# Side-chain substitutions in a minibinder against a biotin carboxylation domain

The target is a biotin carboxylation domain-containing protein from Pseudomonadota.

Target sequence: MNVNFKKILVANRGEIACRIIRTAHDMGIKVVAVYSGADKYAKHVRMADEAIHIGPSPSSQSYLIIEKIIDAAKLTSAEAIHPGYGFLSENAEFVSAVEAAGLIFIGPAAHAIEMMGDKITSKKIAQEAGVSVVPVVKVQ

Starting binder sequence: MEEFLEALERSPLKQFVKLTLDRYQPAFDSPDPEESLAYMDLFLLSIRDPELKEVFREYIEAWLEEQERRAQ

Here is the predicted structure of the unmutated complex.
Amino acid sequence: MNVNFKKILVANRGEIACRIIRTAHDMGIKVVAVYSGADKYAKHVRMADEAIHIGPSPSSQSYLIIEKIIDAAKLTSAEAIHPGYGFLSENAEFVSAVEAAGLIFIGPAAHAIEMMGDKITSKKIAQEAGVSVVPVVKVQ
Amino acid sequence: MEEFLEALERSPLKQFVKLTLDRYQPAFDSPDPEESLAYMDLFLLSIRDPELKEVFREYIEAWLEEQERRAQ
Repeated sequence: MNVNFKKILVANRGEIACRIIRTAHDMGIKVVAVYSGADKYAKHVRMADEAIHIGPSPSSQSYLIIEKIIDAAKLTSAEAIHPGYGFLSENAEFVSAVEAAGLIFIGPAAHAIEMMGDKITSKKIAQEAGVSVVPVVKVQ
Repeated sequence: MEEFLEALERSPLKQFVKLTLDRYQPAFDSPDPEESLAYMDLFLLSIRDPELKEVFREYIEAWLEEQERRAQ
């Protein structure tokens, strides 16, 4: 694993993307933002060092399209992808595809995501308050 | 948490872990302690530095003891 990043891609938007960019910039890391048609003039795009358009306004045609995210990282020579939260952040297929492309996924390994997803509704963990425990005994 | 952040500054994986922490740390203070625990465990699973991972596991254990104490 590369322990010192020169450039990462943030596969998200909004406040979470802005926070990640600030943290990266504080460590001297360049950031590639992605954006949809709805987000072209968003703050996270303006904060980033580079920006790549990844699709039209619906997230199902942009932020959730694995190939568009990976292609953006390759085009810009980003070394790693930070998913933020929501979107593809809990998608084990995405983690596997990122790693297969020779990129680093900033987050848990695909196997760990699959284990957590099997035990609790991943949507509840990723996006809203839910009743979950670790180990996920309560769901069982 | 301050002990974990101090250990983090010494970790060879500092950049990775700091970036991952941004993803999860806002959820640690959820009003639902079961949700807070779930996000702490997801973050723990992301830590690839074994020494640092153990420090965070100790933080989770201390946090759980505090939740049990408050429930009394």

All structures and outcomes here are computational predictions about the binding interface, and none was measured.

Variant 1. A38R placed a long, charged side chain in the binder's third helix, where alanine had no consistent contact with the target. Computed binding went down. The binder docked differently, with R38 against target M27, a residue previously covered by the second helix. The starting design remained the template.

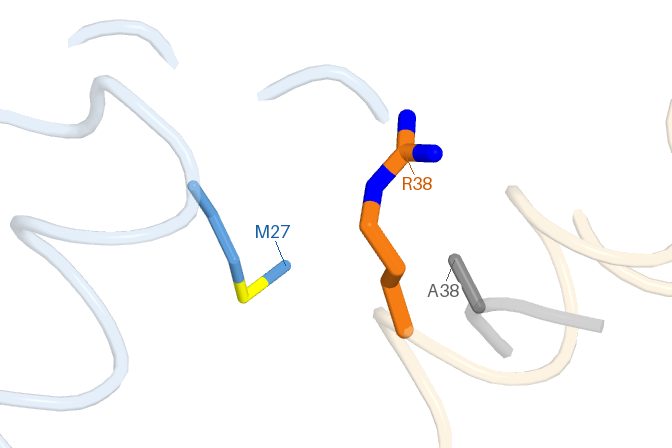
A38R near target M27, with the old binder laid onto the new pose; the old side chain is gray, the new one orange and target residues blue. Throughout, dashed lines are the polar contacts of just the one model drawn; the description keeps to bonds found in a majority of the models.

Variant 2. K18R changed a second-helix lysine that rested against target M27. It was predicted to strengthen binding. R18 kept that contact and also reached target T23, so arginine's longer reach and broad, flat end probably covered more of this target helix. This variant became the template.

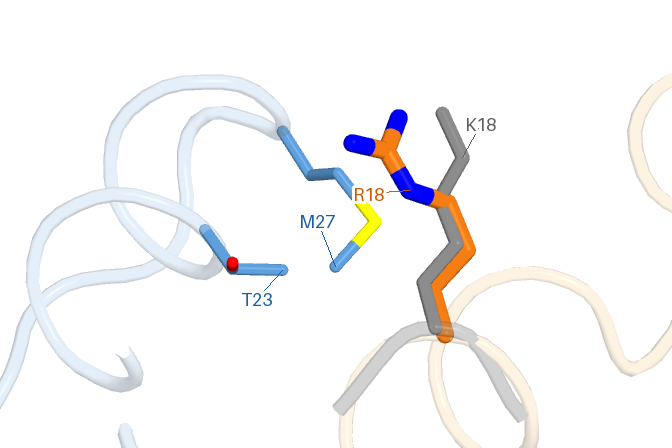
K18R with target T23 and M27.

Variant 3. Q15E/L19E/D32E altered two second-helix positions and a loop. Q15 had touched target N4, M27 and I29 and hydrogen-bonded to the F5 backbone. L19 had sat among target F5, I8, T23, A24, M27, H82 and I106, while D32 met target P135. The predicted loss was large, and no reliable docking emerged. Burying a charge in L19's mostly hydrophobic pocket was a likely cost, though the substitutions were not separated.

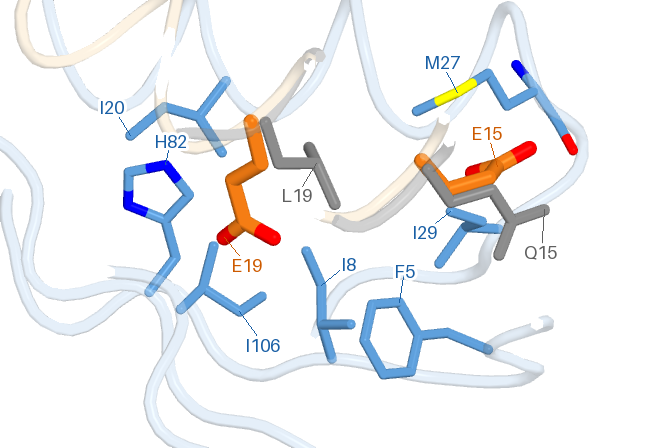
L19E and Q15E laid onto the template's pose, near target F5, M27, H82 and I106.

Variant 4. L19I/R23K/R48K was chemically conservative. L19 had filled its pocket, and loop residue R48 had touched target M1. R23 had lain against target G84 and Y85, with a hydrogen bond to S89 and a salt bridge to E90. Computed binding fell sharply, leaving the binder's placement uncertain. Isoleucine branches closer to the backbone than leucine, and lysine offers fewer hydrogen-bond donors than arginine, so either could have spoiled a close fit.

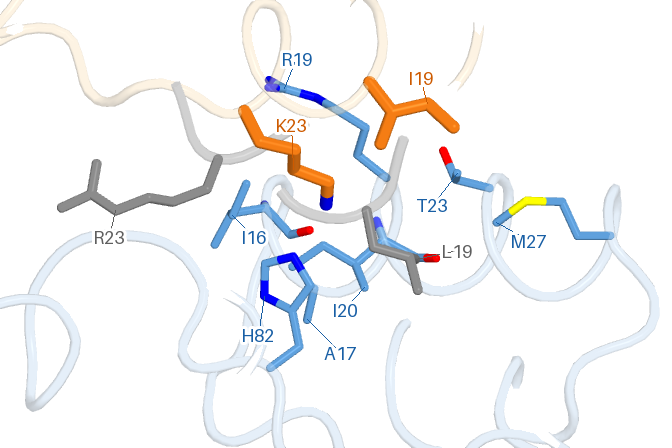
L19I and R23K laid onto the template's pose, near target I20, T23, M27 and H82.

Variant 5. Q15S/F16W/L19A shrank Q15 and L19 and enlarged F16, which had nestled among target M1, F5, I104, I106 and G107. The combination was predicted to destabilize the complex severely, and it gave no dependable pose. Alanine may have left the pocket underfilled while tryptophan crowded the adjoining surface.

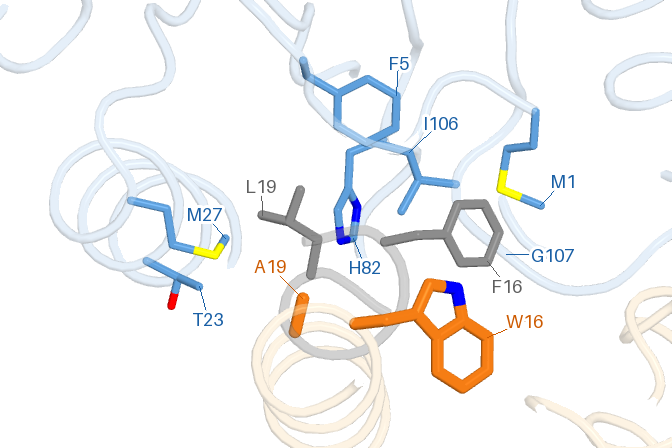
L19A and F16W laid onto the template's pose, near target F5, M27, H82 and I106.

Variant 6. F16W/R23Q/D32T changed the ring beside target F5 and I106, the arginine paired with target E90, and the loop contact with target P135. The result was computed to be highly unfavorable, with no well-defined complex. Glutamine cannot form a salt bridge, which offered one explanation, but F16W could also have contributed.

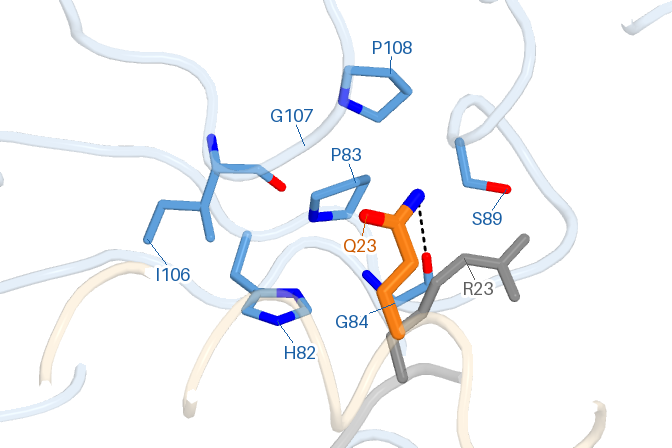
R23Q near target G84, S89 and P108.

Variant 7. R23Y/E35L/S46L replaced the same arginine and two third-helix residues: E35, which grazed target P135, and S46, which touched target P108. Computed binding went down. Y23 stayed against target G84 and Y85, making a backbone hydrogen bond with the latter, but lost the links to S89 and E90. L35 reached target I120 and K123, L46 met target G107 and P108, and binder E34 paired with target K123. These additions apparently did not offset the missing polar bonds and the loosened packing of binder L19 and L45.

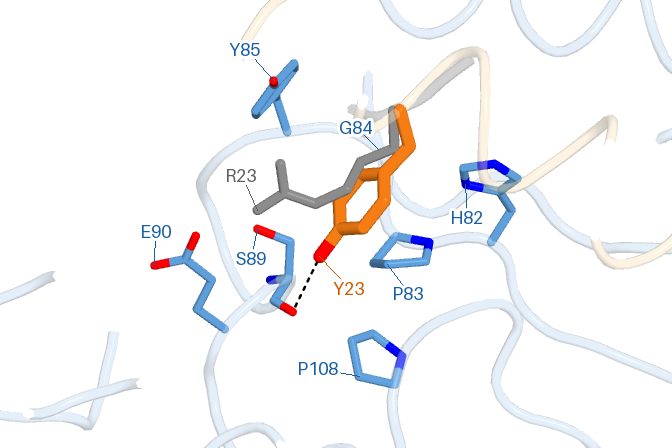
R23Y near target G84, Y85, S89 and E90.

Variant 8. Q15E/F16Y/D32K changed the residues beside target N4, I106 and P135, respectively. A large predicted loss followed, and the binder could not be placed with confidence. Glutamate lacks glutamine's side-chain hydrogen-bond donor, and tyrosine brings a hydroxyl to a greasy patch. Either might have mattered.

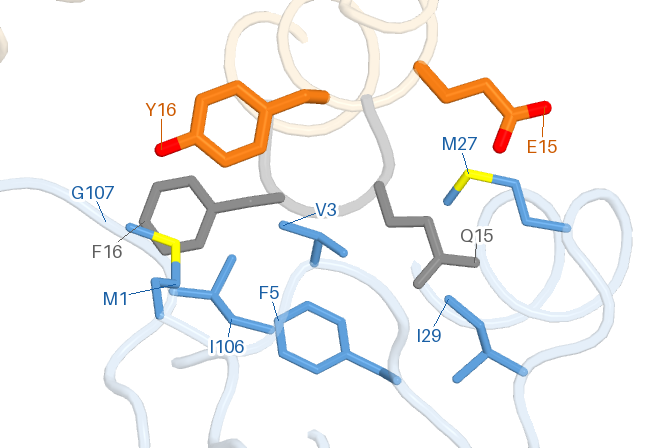
F16Y and Q15E laid onto the template's pose, near target F5, M27, I29 and I106.

Variant 9. D32T/Y39L/L42S altered the loop contact with target P135 and two third-helix positions. Y39 had only brushed target E90, whereas L42 had rested on target P108, A112 and M116. The substitutions were predicted to weaken binding greatly, and no trustworthy pose resulted. A small, polar serine probably could not replace leucine's hydrophobic packing.

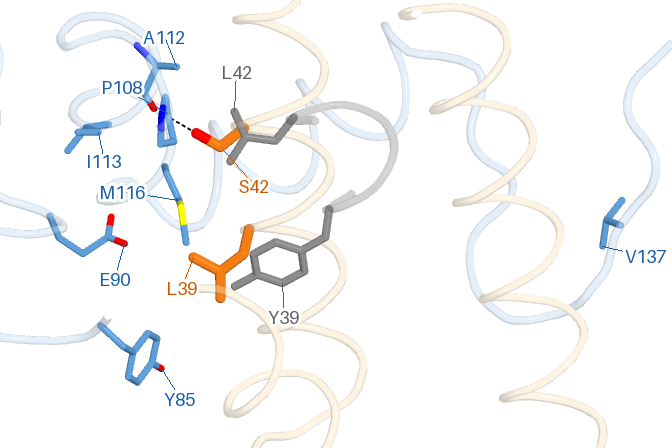
L42S and Y39L near target E90, P108, A112 and M116.

Variant 10. F16Y/L19I/Y24L changed both hydrophobic residues facing target F5 and I106, plus the tyrosine against target P108. Computed binding dropped steeply, again without a settled docking. F16Y and L19I had each appeared in another heavily penalized combination, suggesting, without proving, that this surface was selective about shape and polarity.

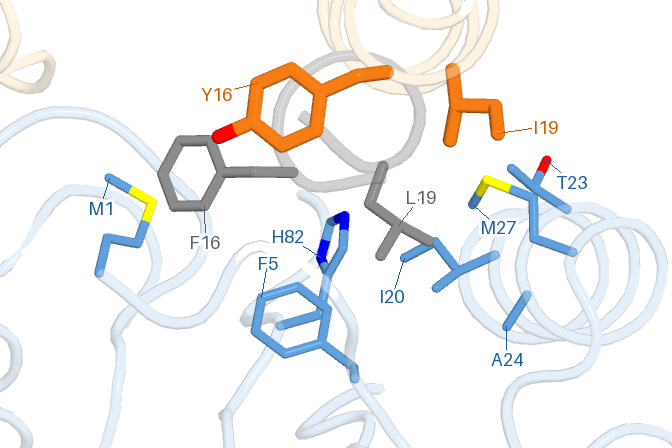
L19I and F16Y laid onto the template's pose, near target F5, T23, M27 and H82.

Variant 11. A38R was tested again, now alongside R18, in a template where A38 lightly touched target M116. This time the predicted loss was large. As before, R38 met target M27 in a different pose, suggesting that the original arrangement accommodated arginine poorly here.

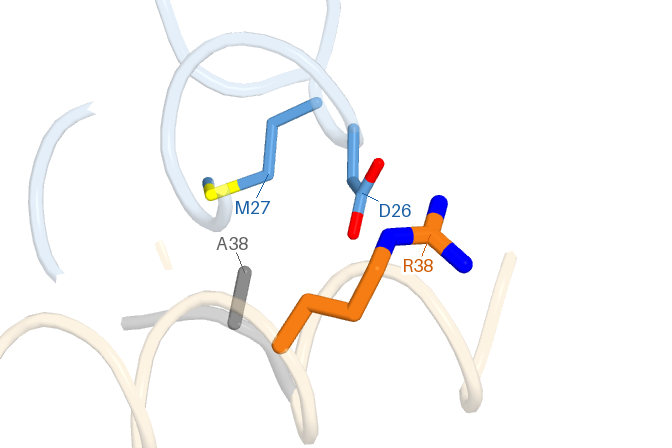
A38R near target D26 and M27, with the old binder laid onto the new pose.

Variant 12. Q15A/F16I/D41N trimmed the side chains around target F5 and neutralized a third-helix aspartate that grazed target K119. It was computed to be strongly unfavorable. In a shifted pose, A15 retained only target M27, I16 retained only target F5, and N41 met target I125. Binder R18 gained a salt bridge to target D26, while binder R48 left target M1. The reduced coverage at positions 15 and 16 was the likeliest cause.

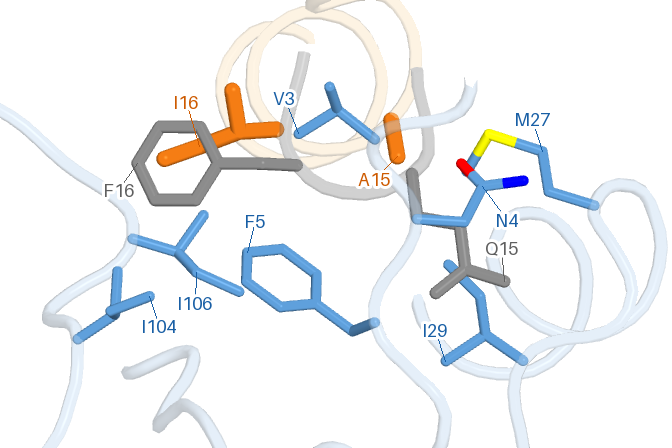
F16I and Q15A near target F5, M27, I104 and I106.

Variant 13. D22L/L45Q/S46A replaced a second-helix aspartate that touched target R19 and hydrogen-bonded to target T23. L45 and S46 had contacted target A112 and P108, respectively. The outcome was a predicted gain. The pose shifted, with L22 against target I20 and T23 and making a backbone hydrogen bond with target Y85. Q45 only skimmed target A112, and A46 kept target P108. Binder Y39 reached target M116, although binder L19 lost target A24. Leucine plausibly extended the hydrophobic interface, but its effect was not isolated. All three substitutions entered the template.

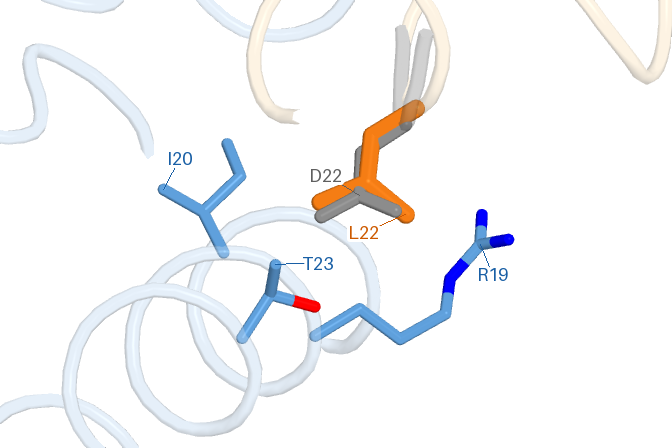
D22L with target R19, I20 and T23.

Variant 14. R23Y/Y24W/A46V replaced the arginine bonded to target G84, S89 and E90 and enlarged two residues touching target P108. Computed binding went far down. W24 and V46 both kept that proline contact, while Y23 turned toward target I16 and I20, hydrogen-bonding to the I16 backbone. Binder Y39 gained target I120 but lost its hydrogen bond to target E90, and binder F16 left target G107. As in variant 7, losing the polar bonds around target E90 probably contributed.

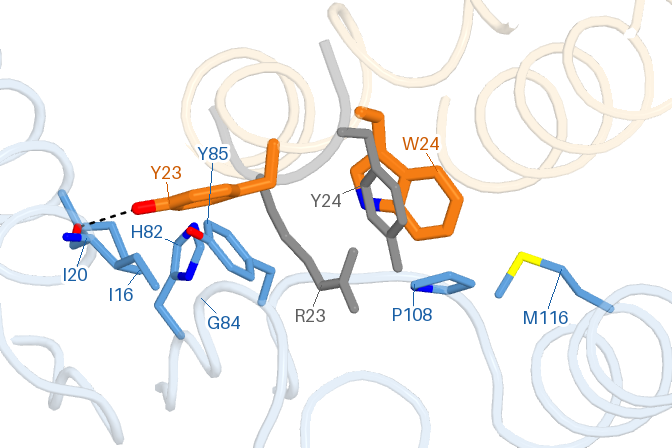
R23Y and Y24W near target I16, I20, G84 and P108.

Variant 15. Q15E/L22E/Q45L put charges at the positions facing target F5 and I20, and restored leucine where glutamine skimmed target A112. It was predicted to destabilize the complex greatly and yielded no credible pose. Since L45 had been tolerated earlier, the glutamates near hydrophobic target residues were the likelier culprits.

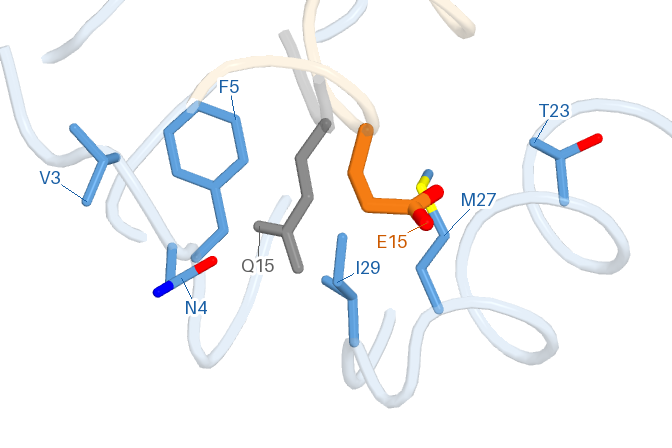
Q15E laid onto the template's pose, near target N4, F5, M27 and I29.

Variant 16. Y24T/P26Y/D32E changed the tyrosine against target P108, a second-helix proline grazing target Y85, and the aspartate now salt-bridged to target K123. The predicted loss was large. The pose moved, neither T24 nor Y26 held a contact, and E32 merely brushed target V136. Binder L22 lost its backbone hydrogen bond with target Y85, and binder E34 left target P135. Replacing proline may also have altered the helix's shape.

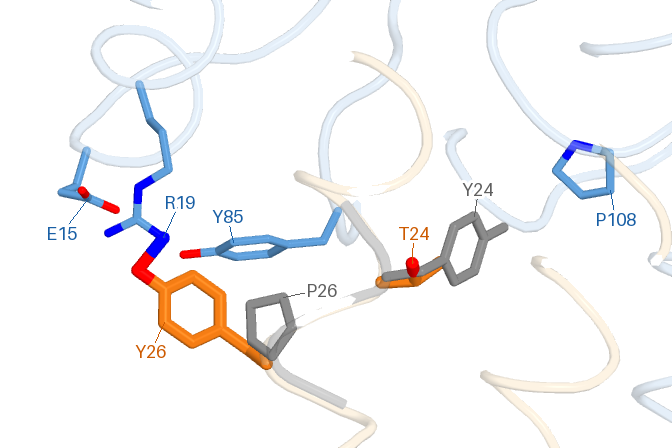
P26Y and Y24T near target R19, Y85 and P108.

Variant 17. L22D/E34F/L37Y restored aspartate where leucine met target I20, and changed third-helix residues touching target P135 and V137. It was predicted to weaken binding. D22 resumed its contacts with target R19 and T23, giving up I20 and Y85, and binder L19 regained target A24. F34 reached target K119, K123 and V134, while Y37 found no steady partner. This fitted a preference for leucine at position 22, though the lost V137 contact could also explain it.

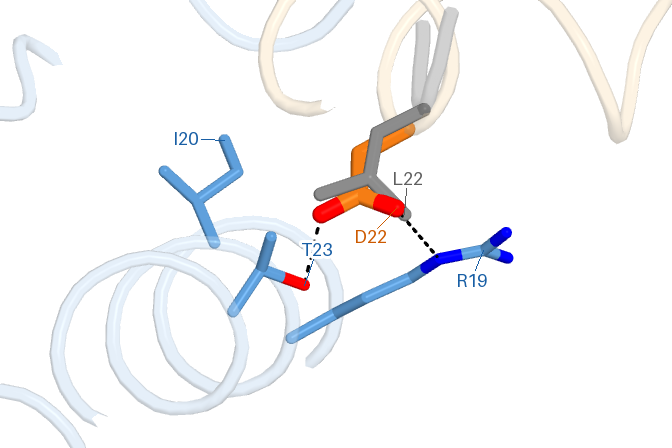
L22D with target R19, I20 and T23.

The best design was variant 13, carrying K18R/D22L/L45Q/S46A. Its interface was modelled with confidence, and its computed binding was far above that of the start.

Final binder sequence: MEEFLEALERSPLKQFVRLTLLRYQPAFDSPDPEESLAYMDLFLQAIRDPELKEVFREYIEAWLEEQERRAQ

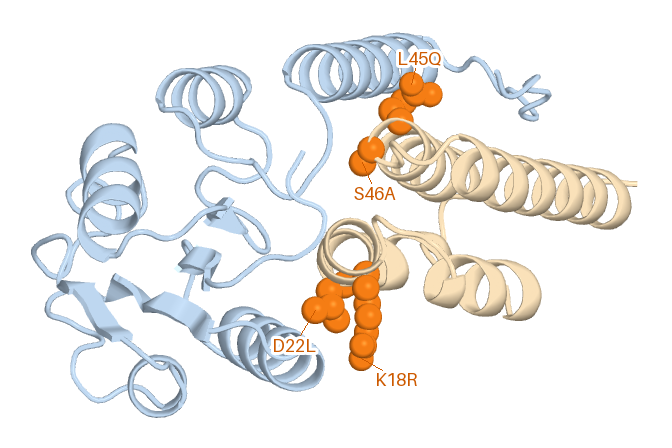
The final complex, with the target pale blue, the binder pale orange and side chains that differ from the start as orange spheres.

The predictions favored a second helix with closely fitted hydrophobic side chains: F16 against target F5, I104 and I106, L19 among target F5, M27, H82 and I106, and probably L22 against target I20. Polar residues flanked them, with Q15 bonded to the target F5 backbone, R18 covering target T23 and M27, and R23 engaging target S89 and E90. Binder Y24, L42 and A46 covered target P108, with L42 also reaching target A112 and M116.

The predictions argued against arginine at binder position 38. They also disfavored combinations that put glutamate at 15, 19 or 22, reshaped F16 or L19, replaced R23, or shrank Y24 or L42. Only K18R and A38R were tested alone, so the other preferences remain inferences from grouped substitutions.